The target is an NmrA-like domain-containing protein from bacteria: MSALSGLREVIVEAQTRLLEAAVSAGAPRFIPSDFAIDFTTLPPGSNRNLDLRREFKERVDRAPIAATSIMNGAFADMLTGVAPIILFKRRRILYWQDADQRMDFTTKDDVAAYTAAAALDPSTPRILRIAGDQVSARELAALMTDITGERFRLFRAGGLGLLGVLIKVARTVAPQPDEIYPPWQGMQYMYNMYSGLGAFRSLDNGRYPELRWTNARDVLTRH

The starting design is a minibinder of 90 residues: MVFRDLSSDEIVERVLAFRRERGRRSGVFILIVEPIAGDDHLGVLVVSFLDDGRLRVAYVDSDGREFEATLTPDELRRALDEILAELRRR

The predicted pose of the binder on its target:
């Protein structure tokens, strides 16, 4: 399993070298370092880092080897990290566009466990879609209220149009093209998530029924 | 970073502290301003820190205000004074 993070040199070029080695060794299947929102359903150009993954997927699909991508949505540590989604001290859930847009969240440990199970499975499909939880901003507000006993309210940051403008101006001021996560890259992920275009319509969690899943309540309760 | 109901001076101080404490080349700062009536206003400040102490700044808010400029910290404070006063009236 590869959990590579980087730009073209890592996501495309280093993974291509790994792919070529797997083909040469006669490996029965390749599991790329995708671990992302489903970039196959997002507009090209909407996310620089996901465009690199899309490019590598094209290389994998042309290679003489079976492949399985695991799409996990966002990593659930976003819910408790620096990303401005849950404002714990202010008791607000910050969201864009639509409070009812569900987004897919999975812990890194659950992705690792699923990937290990998939690696032992002789007949996986090309894409497996998993989520520890699928939650909207409104559901997060209700969940935080229940967990803490204090009311969490919604706060709409704006529409996707405004977020799109913000992305453009952020790229002008802080372009940092050699950074993996410049400010505008995080905003592109927010745009993708709140657009709903990458949201999973069905999940493959049930393929390995003995696996346990960490939901949003589990993550937030531990916080 | 998210700042609620801070003065322009407090915002600039926190922006400069972010540079000192985190060593990053840029930061995103979300400003939440509570008006006299109505829903809270949101402003987003994107800052790139220049070696000479000036700031490359992009600002966008929920009212559609925006600017891009290279400013000293004091110039940023004055720009925020004007913006915060307007957001609070609305």
């Amino acid at each position: 399993m590869s959990a590579l993070s980087g730009l073209r040199e890592v996501i495309v070029e280093a993974q291509t070298r790994l792919l070529e080695a797997a083909v040469s060794a006669g490996a029965p299947r390749f599991i790329p370092s995708d671990f992302a929102i489903d970039f196959t359903t997002l507009p090209p150009g909407s996310n620089r880092n996901l465009d690199l993954r899309r490019e590598f997927k094209e290389r994998v699909d042309r290679a003489p080897i079976a492949a399985t991508s695991i799409m996990n949505g966002a990593f659930a540590d976003m819910l408790t990290g620096v990303a401005p989604i849950i404002l714990f001290k202010r008791r607000r859930i910050l969201y864009w566009q639509d409070a009812d847009q569900r987004m897919d969240f999975t812990t890194k440990d659950d992705v690792a466990a699923y990937t290990a199970a998939a690696a032992l499975d002789p007949s996986t499909p090309r894409i497996l879609r998993i989520a520890g939880d699928q939650v909207s901003a409104r559901e997060l507000a209700a969940l935080m209220t229940d967990i803490t006993g204090e009311r969490f309210r919604l706060f709409r940051a704006g529409g996707l149009g405004l977020l799109g403008v913000l992305i453009k101006v952020a790229r002008t001021v802080a372009p940092q093209p050699d950074e993996i996560y410049p400010p505008w890259q995080g905003m592109q992920y927010m745009y993708n998530m709140y657009s709903g275009l990458g949201a999973f319509r069905s999940l493959d969690n049930g393929r390995y029924p003995e696996l346990r899943w960490t939901n949003a309540r589990d993550v937030l309760t531990r916080h | 970073m998210v700042f609620r109901d801070l003065s322009s001076d407090e915002i600039v101080e926190r922006v400069l502290a972010f540079r000192r404490e985190r060593g990053r080349r840029s930061g995103v700062f979300i400003l939440i301003v509570e008006p006299i009536a109505g829903d809270d206003h949101l402003g987003v400040l994107v800052v790139s820190f220049l070696d000479d102490g000036r700031l490359r700044v992009a600002y966008v808010d929920s009212d559609g205000r925006e600017f891009e400029a290279t400013l000293t910290p004091d110039e940023l404070r004055r720009a925020l004074d004007e913006i915060l006063a307007e957001l609070r009236r609305r």

The site centres on a largely nonpolar target helix carrying L162, V165, L166, V169, A170, T172 and V173. Around it, the target offers further hydrophobic surface at P84, L87, F155, P183 and M187, positive charge at R90 and R92, and a polar loop with Q176, D178 and E179. The binder meets this site mainly with its strands.

All structures and binding outcomes here are computational estimates, and none has been measured. Each mutant is made from, and compared with, the best design so far, called the template.

## Mutant 1

What does V2->W/V60->F do to the interaction with the target? It is predicted to loosen it. In the template, binder V2 rests on target L87, and binder V60 on target L162 and L166. The mutant has no reliable pose. The aromatic rings may be too large for spaces that suit valine, though neither can be blamed alone.

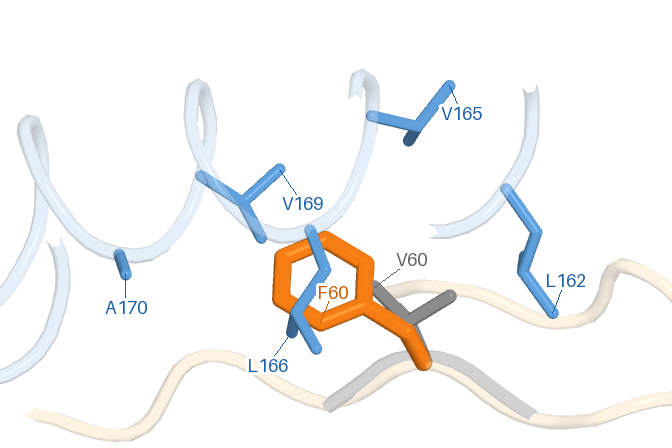
V60->F is overlaid on the template's pose near target L162 and L166, with the old side chain gray, the new one orange and target residues blue. These views use one predicted model apiece and draw its polar contacts as dashes; the text follows the consensus of the predictions, so the two can differ.

## Mutant 2

In what direction, if any, would R56->D/A58->V move binding? Downward, by prediction. On binder strand 4, R56 hydrogen-bonds to the backbone of target T172 and lies against V173, while binder A58 touches target V169 and V173. The mutant cannot be placed with confidence. Aspartate is short and cannot donate that hydrogen bond, which may contribute.

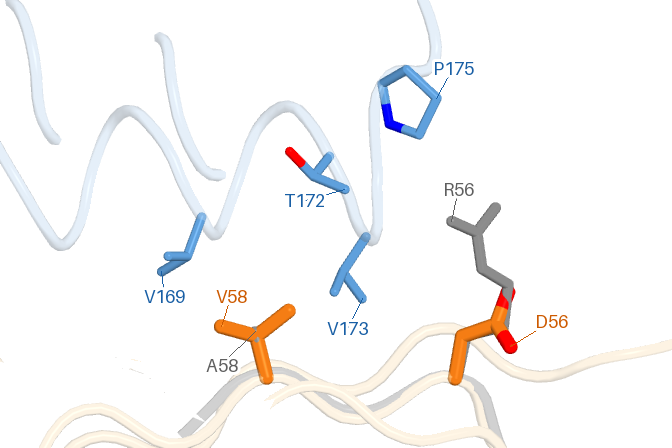
R56->D/A58->V is overlaid on the template's pose beside target V169, T172 and V173.

## Mutant 3

What verdict does R56->D/E68->F earn? Unfavourable; computed binding goes down. The binder again gives up R56, this time along with E68, which leans on target T172 from strand 5. No dependable complex emerges. The aspartate shared with the previous mutant is a suspect, but the phenylalanine's own effect is unknown.

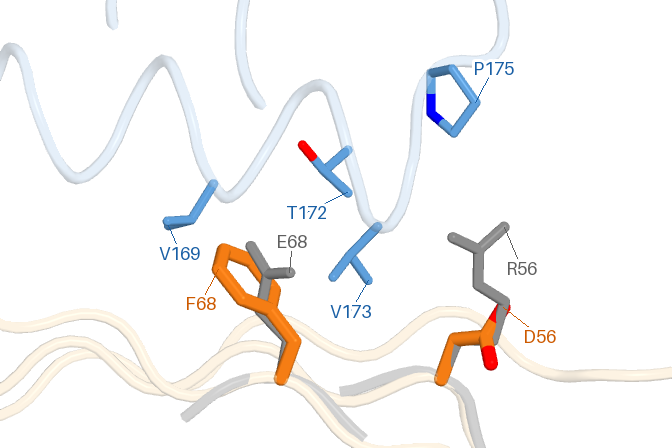
R56->D/E68->F is laid onto the template's pose near target V169, T172 and V173.

## Mutant 4

Should R25->L/I32->K be avoided? Yes, predicted binding drops. Binder loop residue R25 forms salt bridges with target D178 and E179, and binder I32 meets target F155 from strand 2. The mutant's pose is uncertain. Removing a paired charge and putting a charge on a nonpolar contact could each be costly.

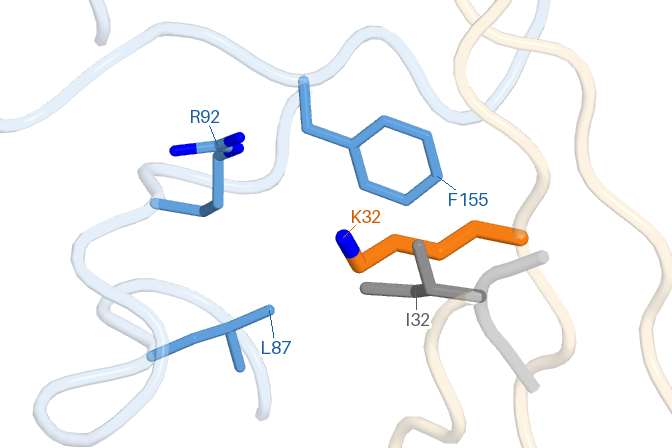
I32->K is shown with target L87, R92 and F155.

## Mutant 5

Would E66->V bind the target less well than the template? No, it is predicted to bind far better. On binder strand 5, E66 only grazes target V165 and V169, whereas valine settles against V165. A nonpolar side chain probably suits this patch because it has no charge to pull out of water. Although binder V2 loses its contact with target L87, this mutant becomes the template.

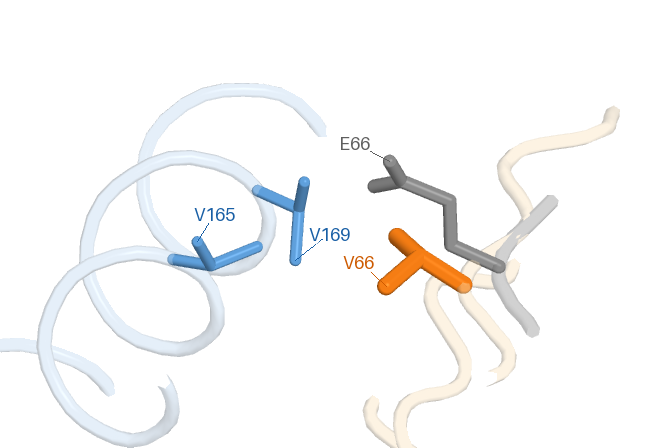
E66->V is shown beside target V165 and V169.

## Mutant 6

Does R25->Y/I32->V improve on the template? No, modelled binding declines sharply. Binder R25 pairs with target D178 and E179, while binder I32 touches target R90 and F155. Tyrosine cannot keep the salt bridges, and valine has less reach than isoleucine. Either could matter, but there is no trustworthy pose to inspect.

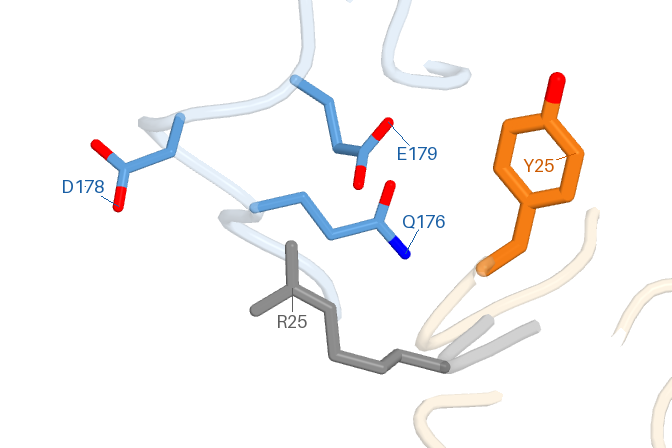
R25->Y is shown with target Q176, D178 and E179.

## Mutant 7

What does R56->S do to the interaction? It loosens it greatly in the prediction, leaving no reliable pose. This single mutation isolates binder R56. Serine can form hydrogen bonds, but it is probably too short to reach the backbone of target T172 or to cover V173 as arginine does.

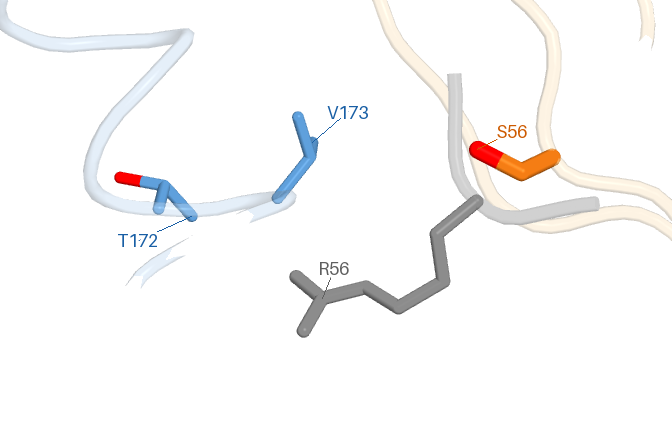
R56->S is overlaid on the template's pose next to target T172 and V173.

## Mutant 8

Which way, if at all, would R4->D/V46->I move binding? Strongly upward, by prediction. On binder strand 1, R4 sits close to the like charge of target R90, and aspartate turns that encounter into a salt bridge. On strand 3, binder V46 touches target A170, V173 and P183; isoleucine keeps the first two and trades P183 for V169.

Binder V60 and V66 also gain contact with target V169, and binder V2 regains target L87, while binder A58 eases off the helix and V60 leaves target L162. Both charge pairing and repacking may help, and their shares cannot be separated. Both mutations join E66->V in the template.

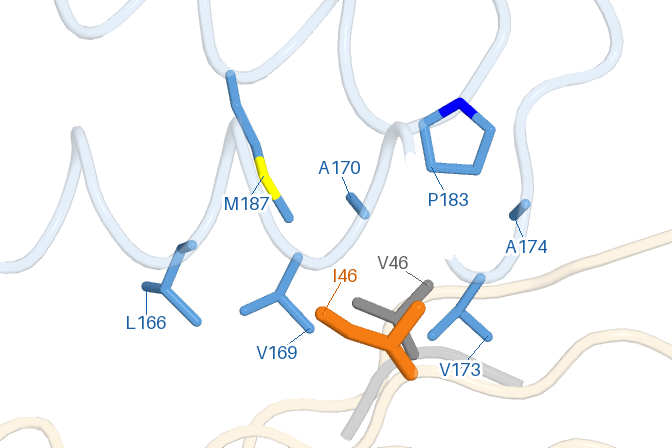
V46->I is shown among target V169, A170, V173 and P183.

## Mutant 9

What is the verdict on S48->T/A58->V? Unfavourable; predicted binding falls a long way. Binder S48, on strand 3, hydrogen-bonds to the backbone of target V173. Threonine still touches V173 but loses that bond, and binder V58 now presses on the same residue. Binder F29 gains contacts, but binder S26 loses its hydrogen bond to target Q176. Two branched side chains may crowd this end of the helix.

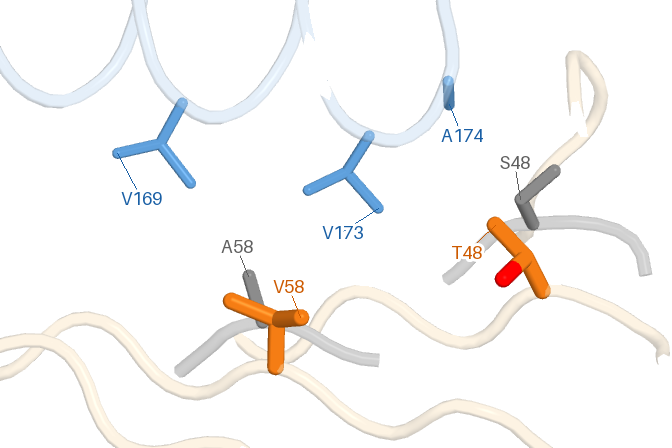
S48->T/A58->V is shown with target V169, V173 and A174.

## Mutant 10

Should V60->I be avoided? Yes, computed binding drops steeply. Binder V60 fits against target L166 and V169, and with isoleucine the binder has no dependable placement. The mutation adds just one carbon and stays hydrophobic, which suggests that there is very little spare room here.

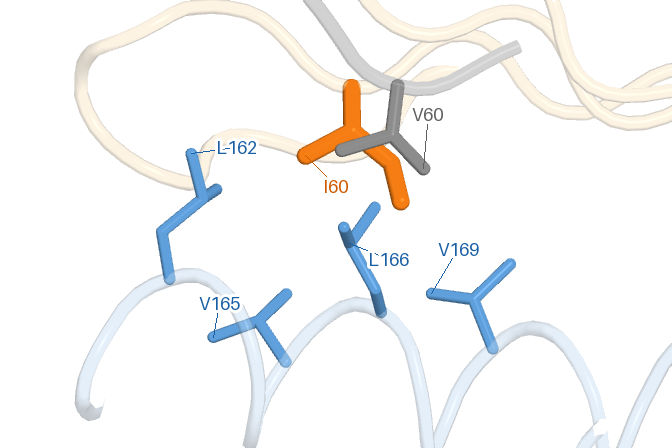
V60->I is shown with target L162, V165, L166 and V169.

## Mutant 11

Would L42->I/R56->Y bind less well than the template? Yes, it is expected to bind far less well. Binder loop residue L42 lies on target F155 and A157, and binder R56 holds the backbone of target T172. The new contacts are uncertain. Losing the arginine may be enough, given R56->S, so little can be concluded about isoleucine.

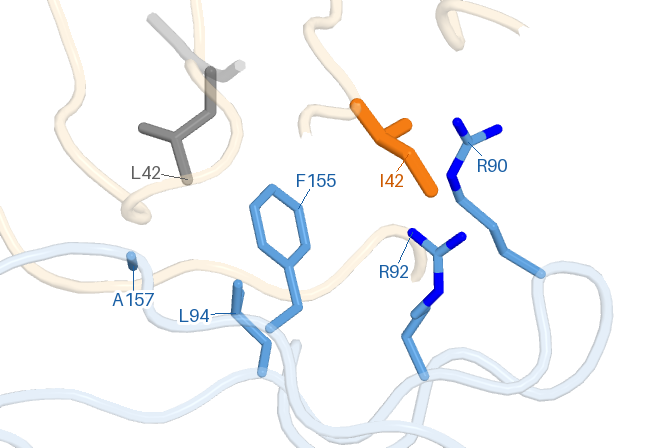
L42->I is laid onto the template's pose near target L94, F155 and A157.

## Mutant 12

Compared with the template, does R25->P/I32->A improve binding? No, predicted binding declines greatly. In this template, binder R25 touches target Q176, and binder I32 touches target R90 and F155. The mutant yields no convincing pose. Proline may constrain the loop, while alanine removes most of a hydrophobic side chain.

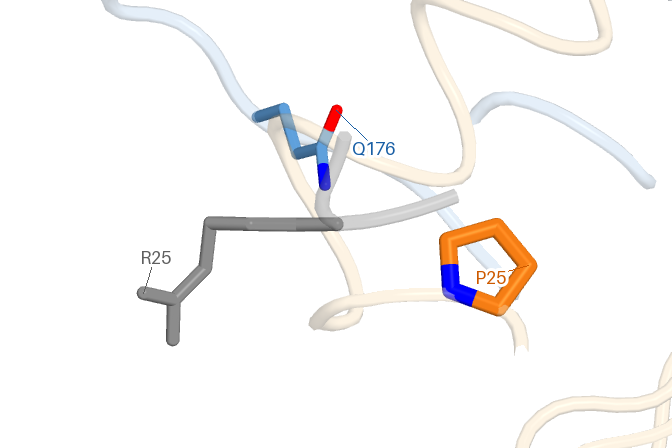
R25->P is overlaid on the template's pose beside target Q176.

## Mutant 13

What does I30->F/I83->V do to the interaction? It loosens the modelled interaction greatly. Binder I30, on strand 2, rests on target P84, but phenylalanine finds no lasting contact. The binder shifts, losing the links from its D40, L42 and S48 to target R92, F155 and the V173 backbone, respectively. The ring may not fit, although binder position 83, in helix 2 and without steady target contact, could act through the fold.

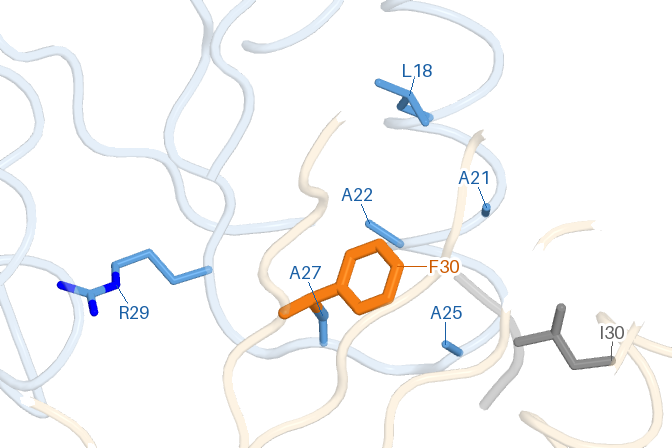
I30->F is shown near target L18, A21, A22 and A25, with the old binder laid onto the new pose.

## Mutant 14

In what direction, if any, would V60->F alone move binding? Far downward, by prediction. Binder V60 touches target L166 and V169, whereas the ring touches L162 and L166. Some contacts form elsewhere, but binder S26, D40 and V44 lose theirs with target Q176, F155 and L166, respectively. As with isoleucine, extra bulk seems to unsettle the fit.

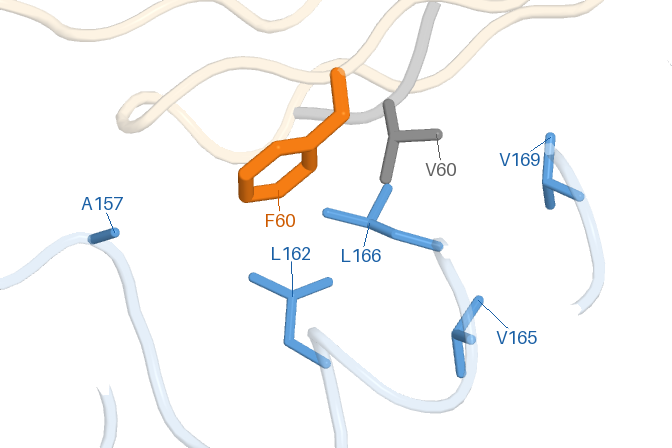
V60->F is shown among target L162, V165, L166 and V169.

## Mutant 15

What verdict does R56->A receive? Unfavourable; computed binding goes down sharply. Alanine makes no hydrogen bond to target T172 and only brushes V173, and binder R25 slips off target Q176. Together with the serine mutant, this suggests that the position needs a long side chain that can donate a hydrogen bond.

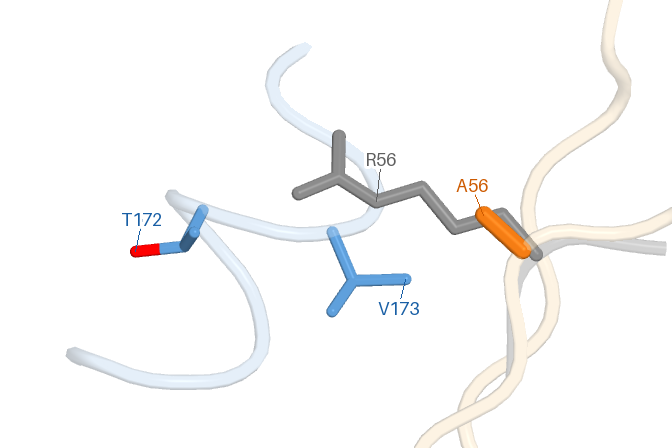
R56->A is shown beside target T172 and V173.

## Mutant 16

Should L42->H/D61->E be avoided? Yes, binding is predicted to drop. Binder H42 keeps leucine's contacts with target F155 and A157 and adds a hydrogen bond to the A157 backbone. Binder position 61, on strand 4, hardly reaches target L162 in either form. These local contacts do not explain the loss. A shift in pose may: binder F3 gains contacts, but binder R25 and S26 lose theirs with target Q176, and binder V28 leaves target M187.

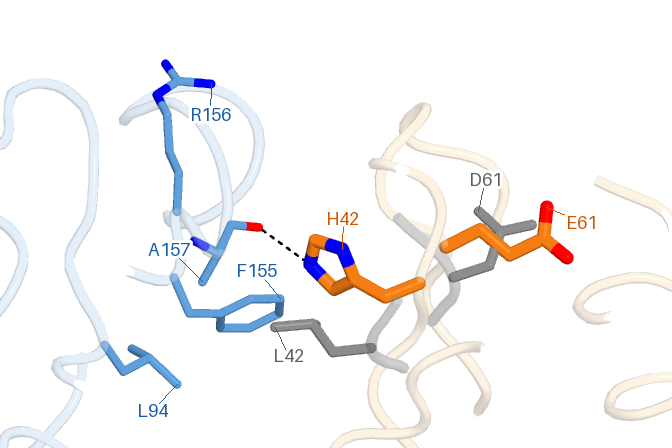
L42->H/D61->E is shown with target L94, F155 and A157.

## Mutant 17

Would D4->E/I30->N bind less well than the template? No, it is predicted to bind better. Binder E4 keeps the salt bridge to target R90, while binder N30 only skims target P84, where isoleucine made full contact. Binder D5 and E34 now also pair with target R90, and binder L42 reaches target W96. These additions may outweigh the lost packing, though neither mutation can take the credit alone. Both enter the template.

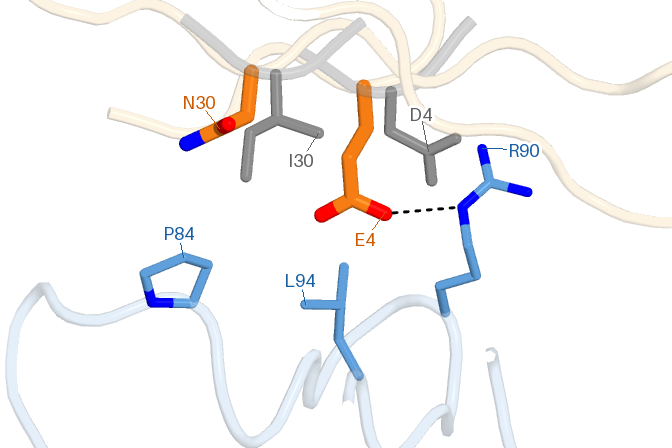
D4->E/I30->N is shown with target P84, R90 and L94.

## Mutant 18

Does D5->A/R24->L improve on the template? No, predicted binding declines steeply. Both binder residues sit in loops and form salt bridges, D5 with target R90 and R24 with target E179. The mutant cannot be placed reliably. Neither nonpolar replacement can pair with a charge, which plausibly accounts for the loss.

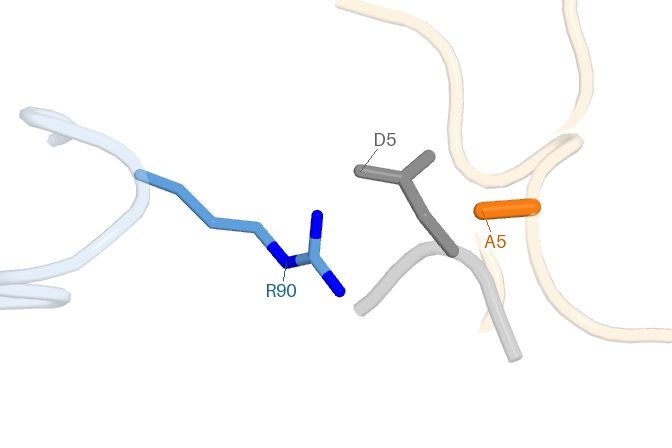
D5->A is shown beside target R90.

## The final design

The best design overall is mutant 17, which carries R4->E/I30->N/V46->I/E66->V and is predicted, with a confident interface, to bind far better than the start: MVFEDLSSDEIVERVLAFRRERGRRSGVFNLIVEPIAGDDHLGVLIVSFLDDGRLRVAYVDSDGRVFEATLTPDELRRALDEILAELRRR

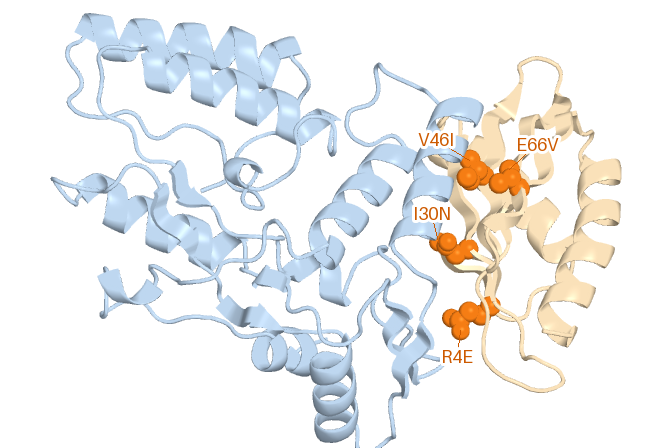
The whole final complex shows the target in pale blue, the binder in pale orange and the side chains that differ from the start as orange spheres.

Against the target helix, the predictions favour closely fitted aliphatic side chains: binder V44, I46, V60 and V66 cover target L166, V169, A170 and V173. Single mutations support valine over glutamate at 66, and valine over the larger isoleucine or phenylalanine at 60. Binder V2, V28, I32 and L42 extend the nonpolar contact, the last two on target F155, though none is tested alone.

Around this core, the predictions favour hydrogen bonds and complementary charge. Binder R56 has the firmest support, reaching the backbone of target T172, while the binder's small S48 and S26 bond to the target's V173 backbone and Q176. Acidic binder residues at 4, 5, 34 and 40 surround target R90, and binder R24 pairs with target E179. The predictions argue against shortening binder R56 or enlarging V60 and, less directly, against adding bulk at 30, 48 or 58, stripping the loop charges, or facing target R90 with another positive charge.